The target is prebacteriocin, with the sequence: MINHGAVKQLLDQLSQAYGDPEVKQSAAAQKMIFASAQELEKSQDCDLVATKLCKEMVLSYWFHQNNFPKALIVLHHQIKSRAIKYDAMAITSMMLTSWF

The starting binder is a nanobody (VHH), with the sequence: QVQLVESGGGSVQPGESLRLSCQASGRIFFINSMAWYRQAPGKQRELVARIRDDGSTEYGDSAWGRFTISRDNTRNTVYLQMTSLNVEDTAVYYCNGEFIEVSNGGLAEDYWGRGTQVTVSS

A model of the two together, with the target as the first chain:
């Protein structure tokens, strides 16, 4: 059964992050969040989208260490339970946890 | 499909108050701003009030000191509280939204309601 409540919840989380002042100053962050929203609308698959987005955020964090928007850290925390495959490979979430 | 639906218009006497509401519905990813415009017969459409995603507001000259815009983010609804109405406030009031839809490439676009008539007469 398609979980329409989960899709709406994830879209709301993405929209909230999109409005963050630090994210607004980062074209890369805005593009990452909006592309995830587009994929979610098309696929309706929250777990797939969360998995891909978590991987992208970790890669972005690795390359932008001191300028990473805090709202993306909040978003990562909000969605990481949906990214079970990502959590099982979770050395990278340990990096985010140790920095914050 | 994105829609803006105004309500709360009507006829009142000078000095009275009205509260307009506008609810946005549809697949809206992000709301940059919502606003009220008005157009009186024979005049150009003019800004009455705008509220942005960060809560900041802008008022047109016609609204100075008498009108207040507010937003209920949980319902994608914007309100216009109008007080001390006079005959010159008679106009069709339009809701405007600057929204991002998932399907339109990430650019914000303007959306308009059909308008609600406000008539101030004795």
């Amino acid at each position: 059964m398609i979980n329409h409540g989960a899709v709406k919840q994830l879209l709301d989380q993405l929209s909230q992050a999109y409005g963050d002042p630090e994210v607004k100053q980062s074209a890369a962050a805005q593009k990452m969040i909006f592309a995830s929203a587009q994929e979610l609308e098309k696929s309706q698959d929250c777990d797939l989208v969360a998995t891909k987005l978590c991987k992208e955020m970790v890669l972005s964090y690795w390359f932008h260490q001191n300028n990473f928007p805090k709202a993306l850290i909040v978003l990562h925390h909000q969605i990481k339970s949906r990214a079970i495959k990502y959590d099982a490979m979770a050395i990278t979430s340990m990096m985010l946890t140790s920095w914050f | 499909q994105v829609q803006l639906v105004e309500s709360g218009g009507g006829s009142v006497q000078p000095g009275e108050s009205l509260r307009l509401s506008c609810q946005a519905s549809g697949r809206i990813f992000f709301i940059n701003s919502m606003a009220w415009y008005r157009q009186a017969p024979g005049k150009q459409r003019e800004l009455v009030a705008r509220i942005r995603d960060d809560g900041s507001t802008e008022y047109g000259d016609s609204a100075w000191g008498r009108f207040t815009i507010s937003r209920d983010n949980t319902r994608n609804t914007v309100y216009l509280q109008m007080t001390s109405l006079n005959v010159e406030d008679t106009a069709v009031y339009y809701c405007n939204g600057e929204f991002i839809e998932v399907s339109n490439g990430g650019l914000a676009e303007d959306y308009w309601g059909r308008g609600t008539q406000v008539t101030v007469s004795s």

The site is a helical surface where the target's aromatic Tyr18 and Phe34 are flanked by its charged Lys24 and Glu41. In the binder's CDR1 loop, Phe29 rests against target Leu14, Ser15, Tyr18, Phe34 and Ala37, Phe30 covers target Tyr18 and Gly19, and Arg27 forms a salt bridge with target Glu41. Asp53 in CDR2 pairs with target Lys24. In CDR3, Ile100 meets target Tyr18 and Phe34, while Val102 lies against target Ala37, Gln38 and Glu41.

Numbering runs sequentially along each chain and follows no antibody scheme. All replacements are in the binder, and each candidate is compared with the running best, initially the starting design. Every structure and binding outcome here is a computational estimate, with no measurement behind it.

Problem: What follows from Asp53 to Asn in CDR2, with Ile100 to Tyr and Gly105 to Ser in CDR3?

Solution: Computed binding goes down sharply, and the candidate cannot be placed reliably on the target. Asn lacks the charge that pairs Asp53 with target Lys24, and Tyr may be too bulky where Ile100 meets target Tyr18 and Phe34. Gly105 only grazes the site, but no single replacement can be blamed.

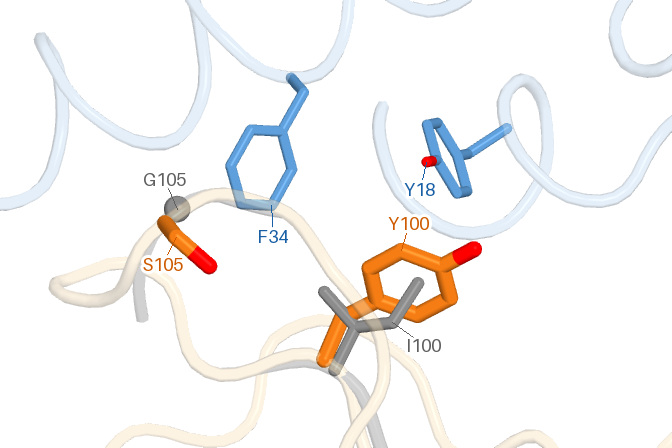
Ile100 to Tyr and Gly105 to Ser near target Tyr18 and Phe34, with old side chains gray, new ones orange and target residues blue. Here and below, any dashes link polar atoms that lie close in one sampled model; the discussion ignores those that don't recur across predictions.

Problem: How does CDR1 respond to Phe29 to Leu and Phe30 to Tyr?

Solution: The pair is predicted to diminish binding greatly, and no dependable binding mode emerges. Leu remains hydrophobic but may not fill the space that the Phe29 ring occupies between target Tyr18 and Phe34. The hydroxyl added at position 30 could also contribute.

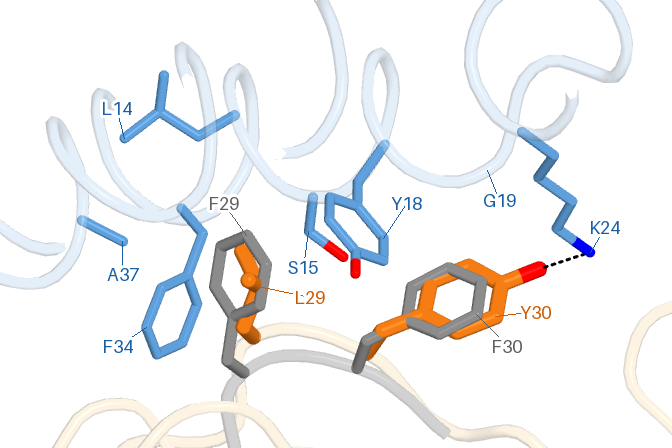
Phe29 to Leu and Phe30 to Tyr beside target Leu14, Ser15, Tyr18 and Phe34.

Problem: What if Phe29 to Leu comes with Ile100 to Val and Glu101 to Ser?

Solution: This candidate underperforms badly in silico, leaving its position on the target uncertain. Two side chains that touch target Tyr18 and Phe34 shrink together, whereas Glu101 has little contact to lose. Leu29 is shared with the previous candidate, which casts suspicion on it without isolating it.

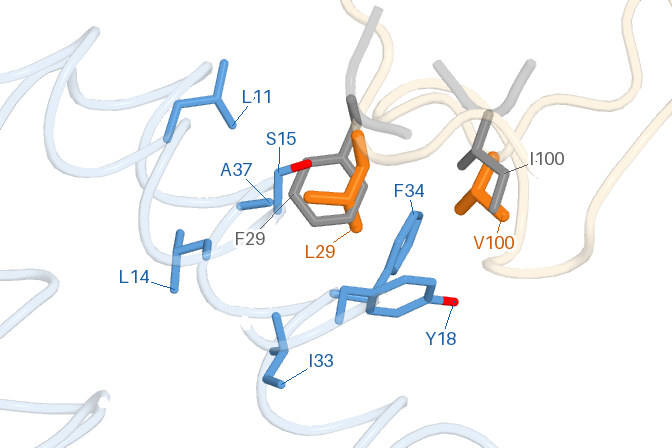
Phe29 to Leu and Ile100 to Val among target Leu14, Tyr18, Phe34 and Ala37.

Problem: What do Val102 to Ile and Asn104 to Arg do in CDR3?

Solution: Predicted affinity increases, and both replacements enter the running best. Ile102 keeps the packing against target Ala37 and Glu41 and the backbone hydrogen bond to target Gln38, though it no longer packs against that glutamine. Arg104 adds its own backbone hydrogen bond to Gln38, where Asn had no lasting contact. Either this bond or the larger hydrophobic side chain could explain the gain.

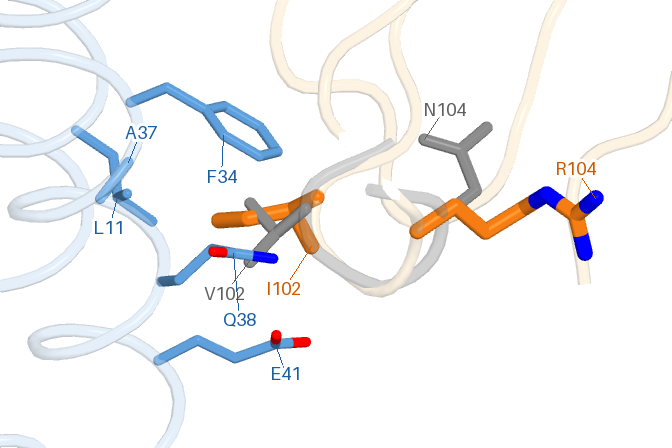
Val102 to Ile and Asn104 to Arg near target Ala37, Gln38 and Glu41.

Problem: How does a candidate with Phe30 to Asp, Asp53 to Val and Ile100 to Met fare?

Solution: It is far inferior by the score and yields no trustworthy complex. It gives up the ring lying on target Tyr18, Gly19 and Lys24, along with the Asp53 salt bridge to that lysine. Those losses are plausible causes, and they obscure any effect of the more flexible Met100.

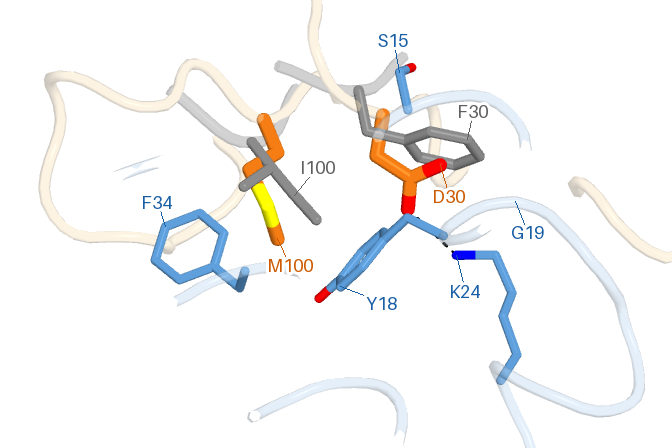
Phe30 to Asp and Ile100 to Met with target Tyr18, Gly19, Lys24 and Phe34.

Problem: What is the effect of Arg27 to Lys, Ile100 to Leu and Ile102 to Leu?

Solution: Computed binding stays about level, so the running best is unchanged. Lys27 preserves the salt bridge to target Glu41, and Leu100 still touches target Tyr18 and Phe34. Leu102 keeps the earlier contacts and also packs against target Phe34 and Gln38. These positions seem to accept close chemical relatives.

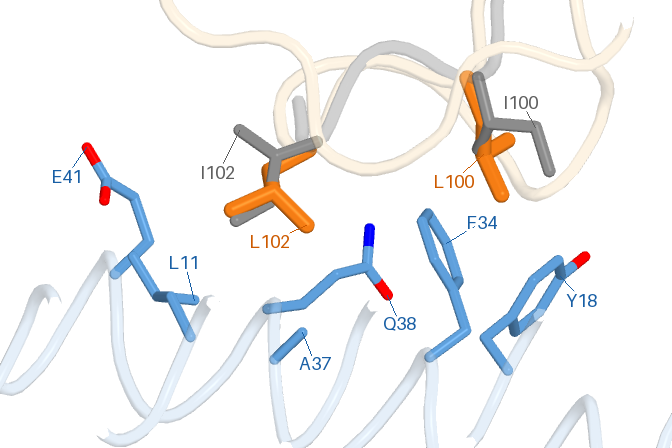
Ile102 to Leu and Ile100 to Leu against target Tyr18, Phe34, Ala37 and Gln38.

Problem: What happens with Ile100 to Val, Gly105 to Asp and Gly106 to Trp, all in CDR3?

Solution: The candidate outperforms the running best in silico and takes its place, with all three replacements. Where Gly106 only brushed the surface, Trp106 spreads over target Ala27, Gln30, Lys31 and Phe34 and makes a backbone hydrogen bond to target Tyr18. Val100 retains both aromatic contacts, Asp105 hardly touches the target, and Arg104 loses its bond to target Gln38. The surface newly covered by the indole ring is the likeliest source of the gain.

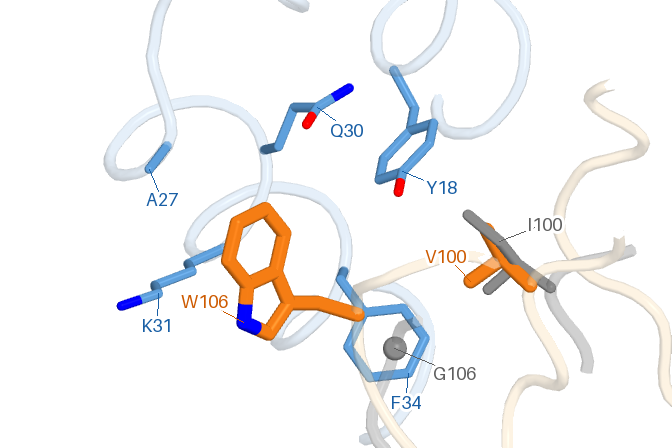
Gly106 to Trp and Ile100 to Val with target Tyr18, Ala27, Gln30, Lys31 and Phe34.

Problem: Where do Arg27 to Ser, Val100 to Pro and Arg104 to Ser lead?

Solution: Predicted affinity decreases steeply, and no convincing docked arrangement is found. Ser27 cannot form the salt bridge to target Glu41, and proline may distort CDR3 where Val100 meets target Tyr18 and Phe34. Arg104 is by now only marginally in contact, making it a less likely cause.

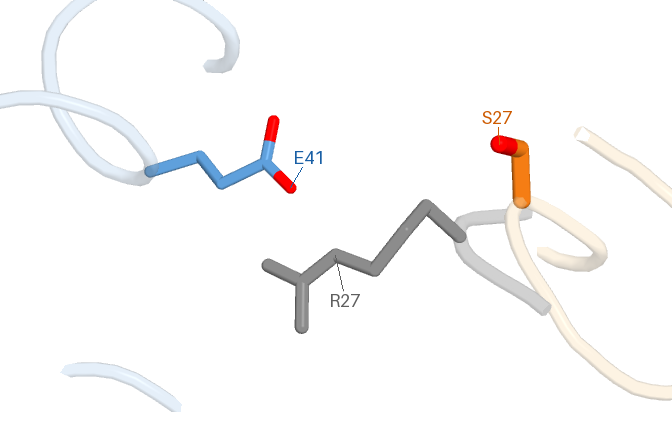
Arg27 to Ser near target Glu41, with the candidate laid onto the earlier design's pose.

Problem: How do Arg27 to Lys, Phe30 to Lys and Ser103 to Thr compare with the running best?

Solution: The combination is inferior by the score. Lys27 still pairs with target Glu41, and Thr103, like Ser, only skims target Gln38. Lys30 keeps contact with target Tyr18 but loses target Gly19 and Lys24. Reduced packing there, perhaps with repulsion between the neighbouring lysines, is the most plausible explanation.

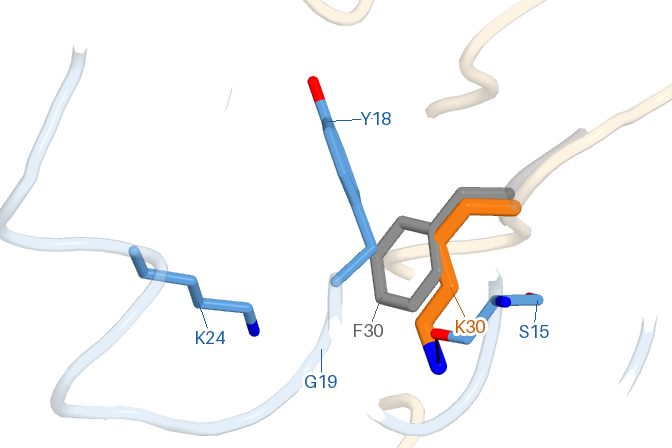
Phe30 to Lys beside target Ser15, Tyr18, Gly19 and Lys24.

Problem: What comes of Ile102 to Val, Arg104 to Asn and Trp106 to Gly, each a return to the starting residue?

Solution: Computed binding goes down. Val102 makes the same contacts as Ile, and Asn104 gains a backbone hydrogen bond to target Gln38. However, Gly106 gives up the tryptophan's packing and its bond to target Tyr18, and Val100 also loses Tyr18. This supports the inference that Trp106 matters and may help seat the loop.

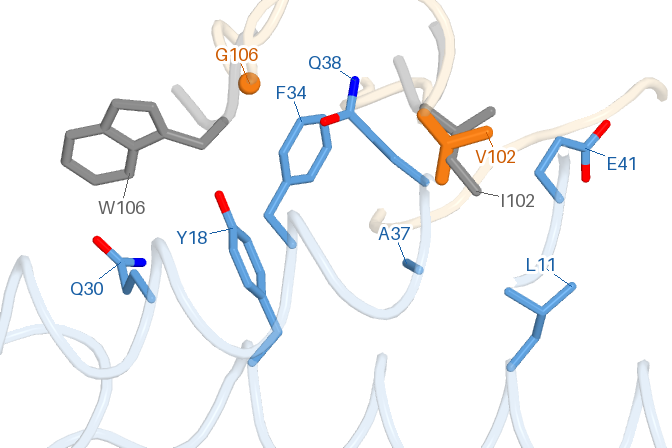
Ile102 to Val and Trp106 to Gly with target Tyr18, Gln30, Phe34 and Gln38.

Problem: What results from pairing Phe30 to Asp with Asp53 to Gly?

Solution: These replacements are predicted to diminish binding severely. Asp30 touches target Tyr18 and takes over the salt bridge to target Lys24, while Gly53 makes no stable contact and the binder shifts. A relocated charge pair apparently cannot stand in for the original ring and salt bridge together.

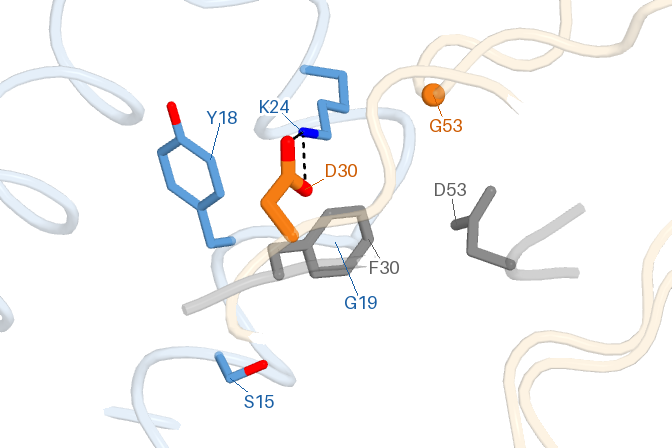
Phe30 to Asp and Asp53 to Gly near target Tyr18 and Lys24.

Problem: How does the binder take Phe29 to Thr, Phe30 to Lys and Glu101 to Asp?

Solution: It underperforms by a wide margin in silico, with no credible placement. In the running best, Phe29 reaches target Ile33 as well as its original partners, and small, polar Thr probably cannot fill that space. Lys30 may add to the loss, while position 101 is peripheral.

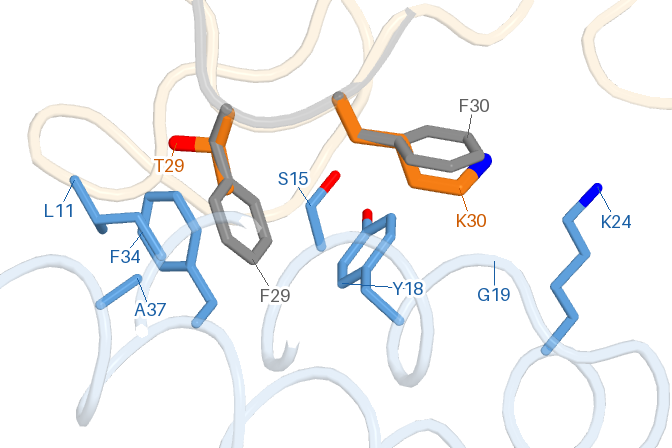
Phe29 to Thr and Phe30 to Lys, overlaid on the earlier pose, with target Ser15, Tyr18, Lys24 and Phe34.

Problem: What about Phe29 to Tyr, Phe30 to Ser and Val100 to Arg?

Solution: Predicted affinity decreases greatly, and the complex is too uncertain to show new contacts. Tyr29 would push a hydroxyl into largely hydrophobic surroundings, Ser30 removes a ring from target Tyr18, and Arg100 brings bulk and charge toward target Phe34. Any of these could be responsible.

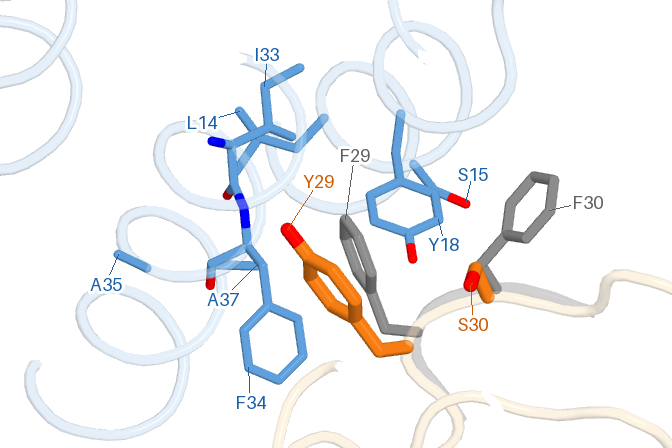
Phe29 to Tyr and Phe30 to Ser, placed on the earlier pose, with target Leu14, Tyr18, Ile33 and Phe34.

Problem: How does CDR3 fare with Val100 to Lys, Arg104 to Ser and Asp105 to Gly?

Solution: This candidate underperforms in silico. Lys100 still lies against target Tyr18 and Phe34, Ser104 makes a backbone hydrogen bond to target Gln38, and position 105 stays marginal. Yet the unchanged Trp106 loses its bond to target Tyr18 and its contact with target Ala27, suggesting that replacements nearby can unsettle it.

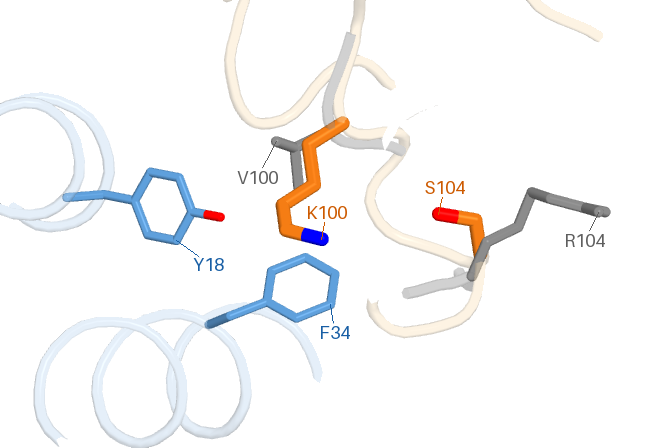
Val100 to Lys and Arg104 to Ser with target Tyr18 and Phe34.

Problem: What do Phe30 to Asn, Ser103 to Ile and Asp105 to Trp produce?

Solution: Computed binding goes down heavily, and the binder finds no well-defined position. Asn30 removes the ring that covers target Tyr18, Gly19 and Lys24. Positions 103 and 105 only graze target Gln38 and Phe34, respectively, and larger hydrophobic side chains there either fail to compensate or do harm themselves.

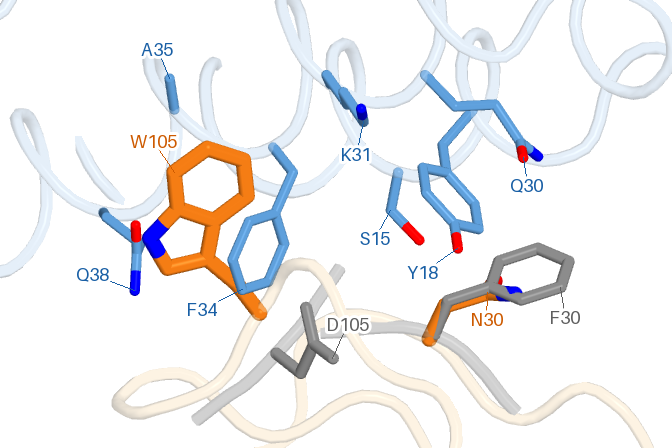
Asp105 to Trp and Phe30 to Asn, superposed on the earlier pose, with target Tyr18, Lys31, Phe34 and Gln38.

Problem: What if Asp105 to Trp instead accompanies Phe29 to Ser and Phe30 to Ile?

Solution: The result is far inferior by the score, without a reliable bound structure. Both CDR1 rings that rest on target Tyr18 are gone, and Ser29 probably leaves a hydrophobic gap. The effect of Trp105 again cannot be separated out.

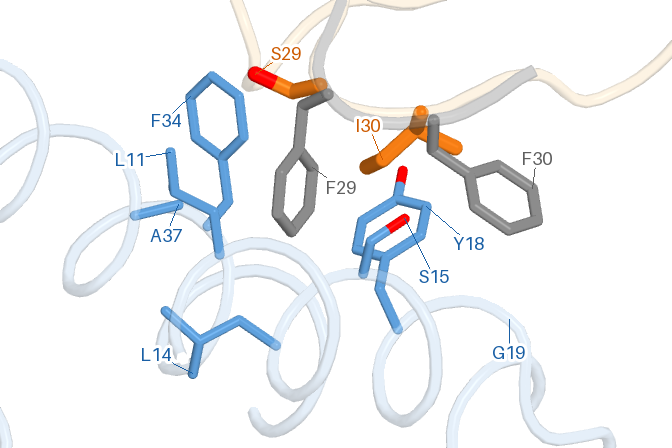
Phe29 to Ser and Phe30 to Ile, set onto the earlier pose, with target Leu14, Ser15, Tyr18 and Phe34.

Problem: What is predicted for Phe30 to Gly, Arg104 to Asp and Trp106 to Gly?

Solution: Predicted affinity decreases sharply. Gly30 barely reaches target Ser15, the tryptophan's packing disappears, and Asp53 loses its salt bridge to target Lys24. Gly106 keeps the backbone hydrogen bond to target Tyr18 and Asp104 makes one to target Gln38, so such bonds seem unable to make up for the lost side-chain contacts.

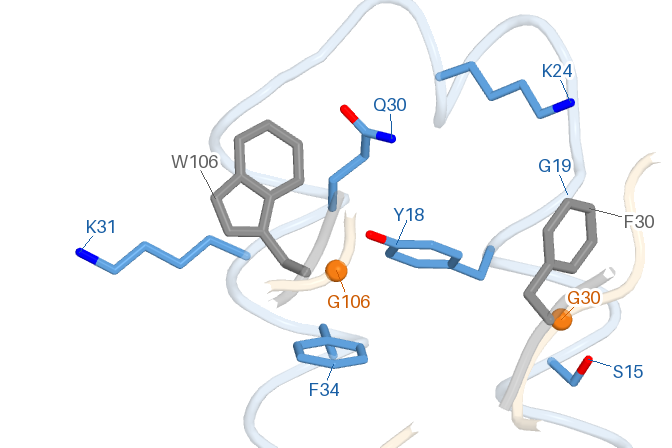
Trp106 to Gly and Phe30 to Gly with target Tyr18, Lys24, Gln30, Lys31 and Phe34.

Problem: What follows from Phe30 to His in CDR1, with Glu98 to Asp and Phe99 to Ile in CDR3?

Solution: The set is predicted to boost binding, and all three replacements join the running best. His30 gives up target Gly19 and Lys24 but keeps a ring on target Tyr18, and it hydrogen bonds to both the side chain and the backbone of target Ser15. That mix of packing and polarity probably accounts for the gain. Positions 98 and 99 have no persistent target contact before or after, so contacts cannot explain any part they play.

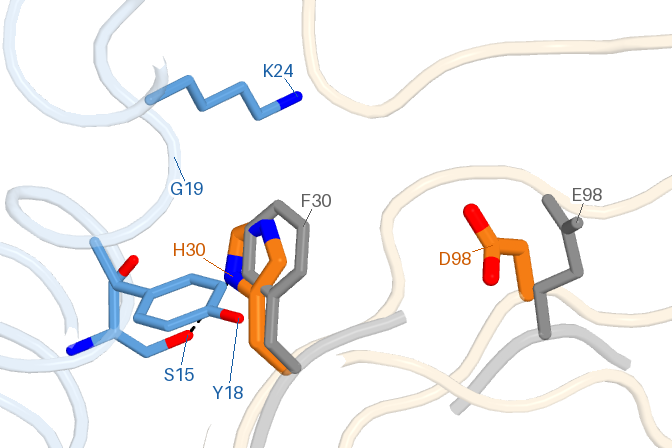
Phe30 to His and Glu98 to Asp with target Ser15, Tyr18, Gly19 and Lys24.

Problem: How does a candidate with Phe29 to Tyr, Asp53 to Glu and Leu107 to Lys perform?

Solution: It underperforms severely in silico and cannot be positioned with confidence. The Tyr29 hydroxyl may again suit its hydrophobic surroundings poorly, and Glu53, though still negative, may be too long to pair well with target Lys24. Leu107 in CDR3 has only glancing contact with target Tyr18, but an effect of Lys there cannot be excluded.

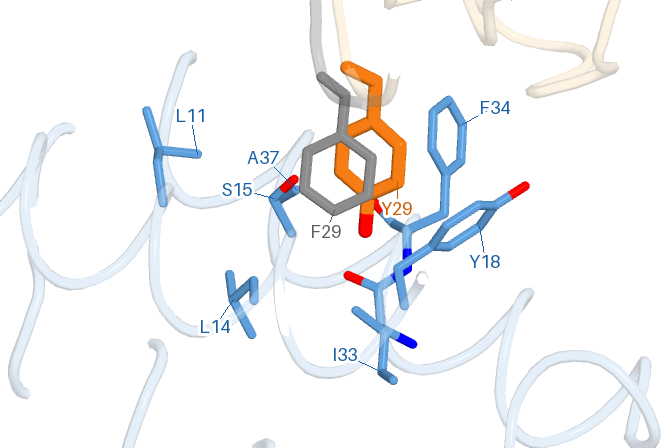
Phe29 to Tyr, laid over the earlier pose, with target Leu14, Tyr18, Ile33, Phe34 and Ala37.

The best design overall carries Phe30 to His, Glu98 to Asp, Phe99 to Ile, Ile100 to Val, Val102 to Ile, Asn104 to Arg, Gly105 to Asp and Gly106 to Trp. It is far superior to the start by the score, and its interface is predicted with moderate confidence.

Its sequence is: QVQLVESGGGSVQPGESLRLSCQASGRIFHINSMAWYRQAPGKQRELVARIRDDGSTEYGDSAWGRFTISRDNTRNTVYLQMTSLNVEDTAVYYCNGDIVEISRDWLAEDYWGRGTQVTVSS

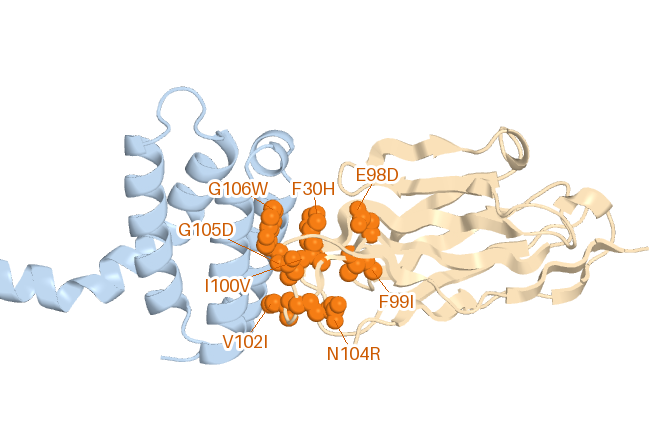
The whole final complex, with the target pale blue, the binder pale orange and side chains that differ from the start as orange spheres.

The predictions favor a binder that surrounds target Tyr18 and Phe34 with rings and aliphatic side chains. Phe29 appears central, since every candidate with Leu, Thr, Ser or Tyr there fares far worse, although always alongside other replacements. At position 30 the favored residue is His, a ring that can also hydrogen bond to target Ser15. Val, Ile or Leu suits positions 100 and 102, and Trp106 extends the interface over target Ala27, Gln30 and Lys31.

At the edges, the predictions favor complementary charges: Arg or Lys at binder position 27 for target Glu41, and Asp at position 53 for target Lys24. They argue against replacing Phe29 or Asp53, even with close relatives, against removing the rings at positions 30 and 106, and against proline or a positive charge at position 100.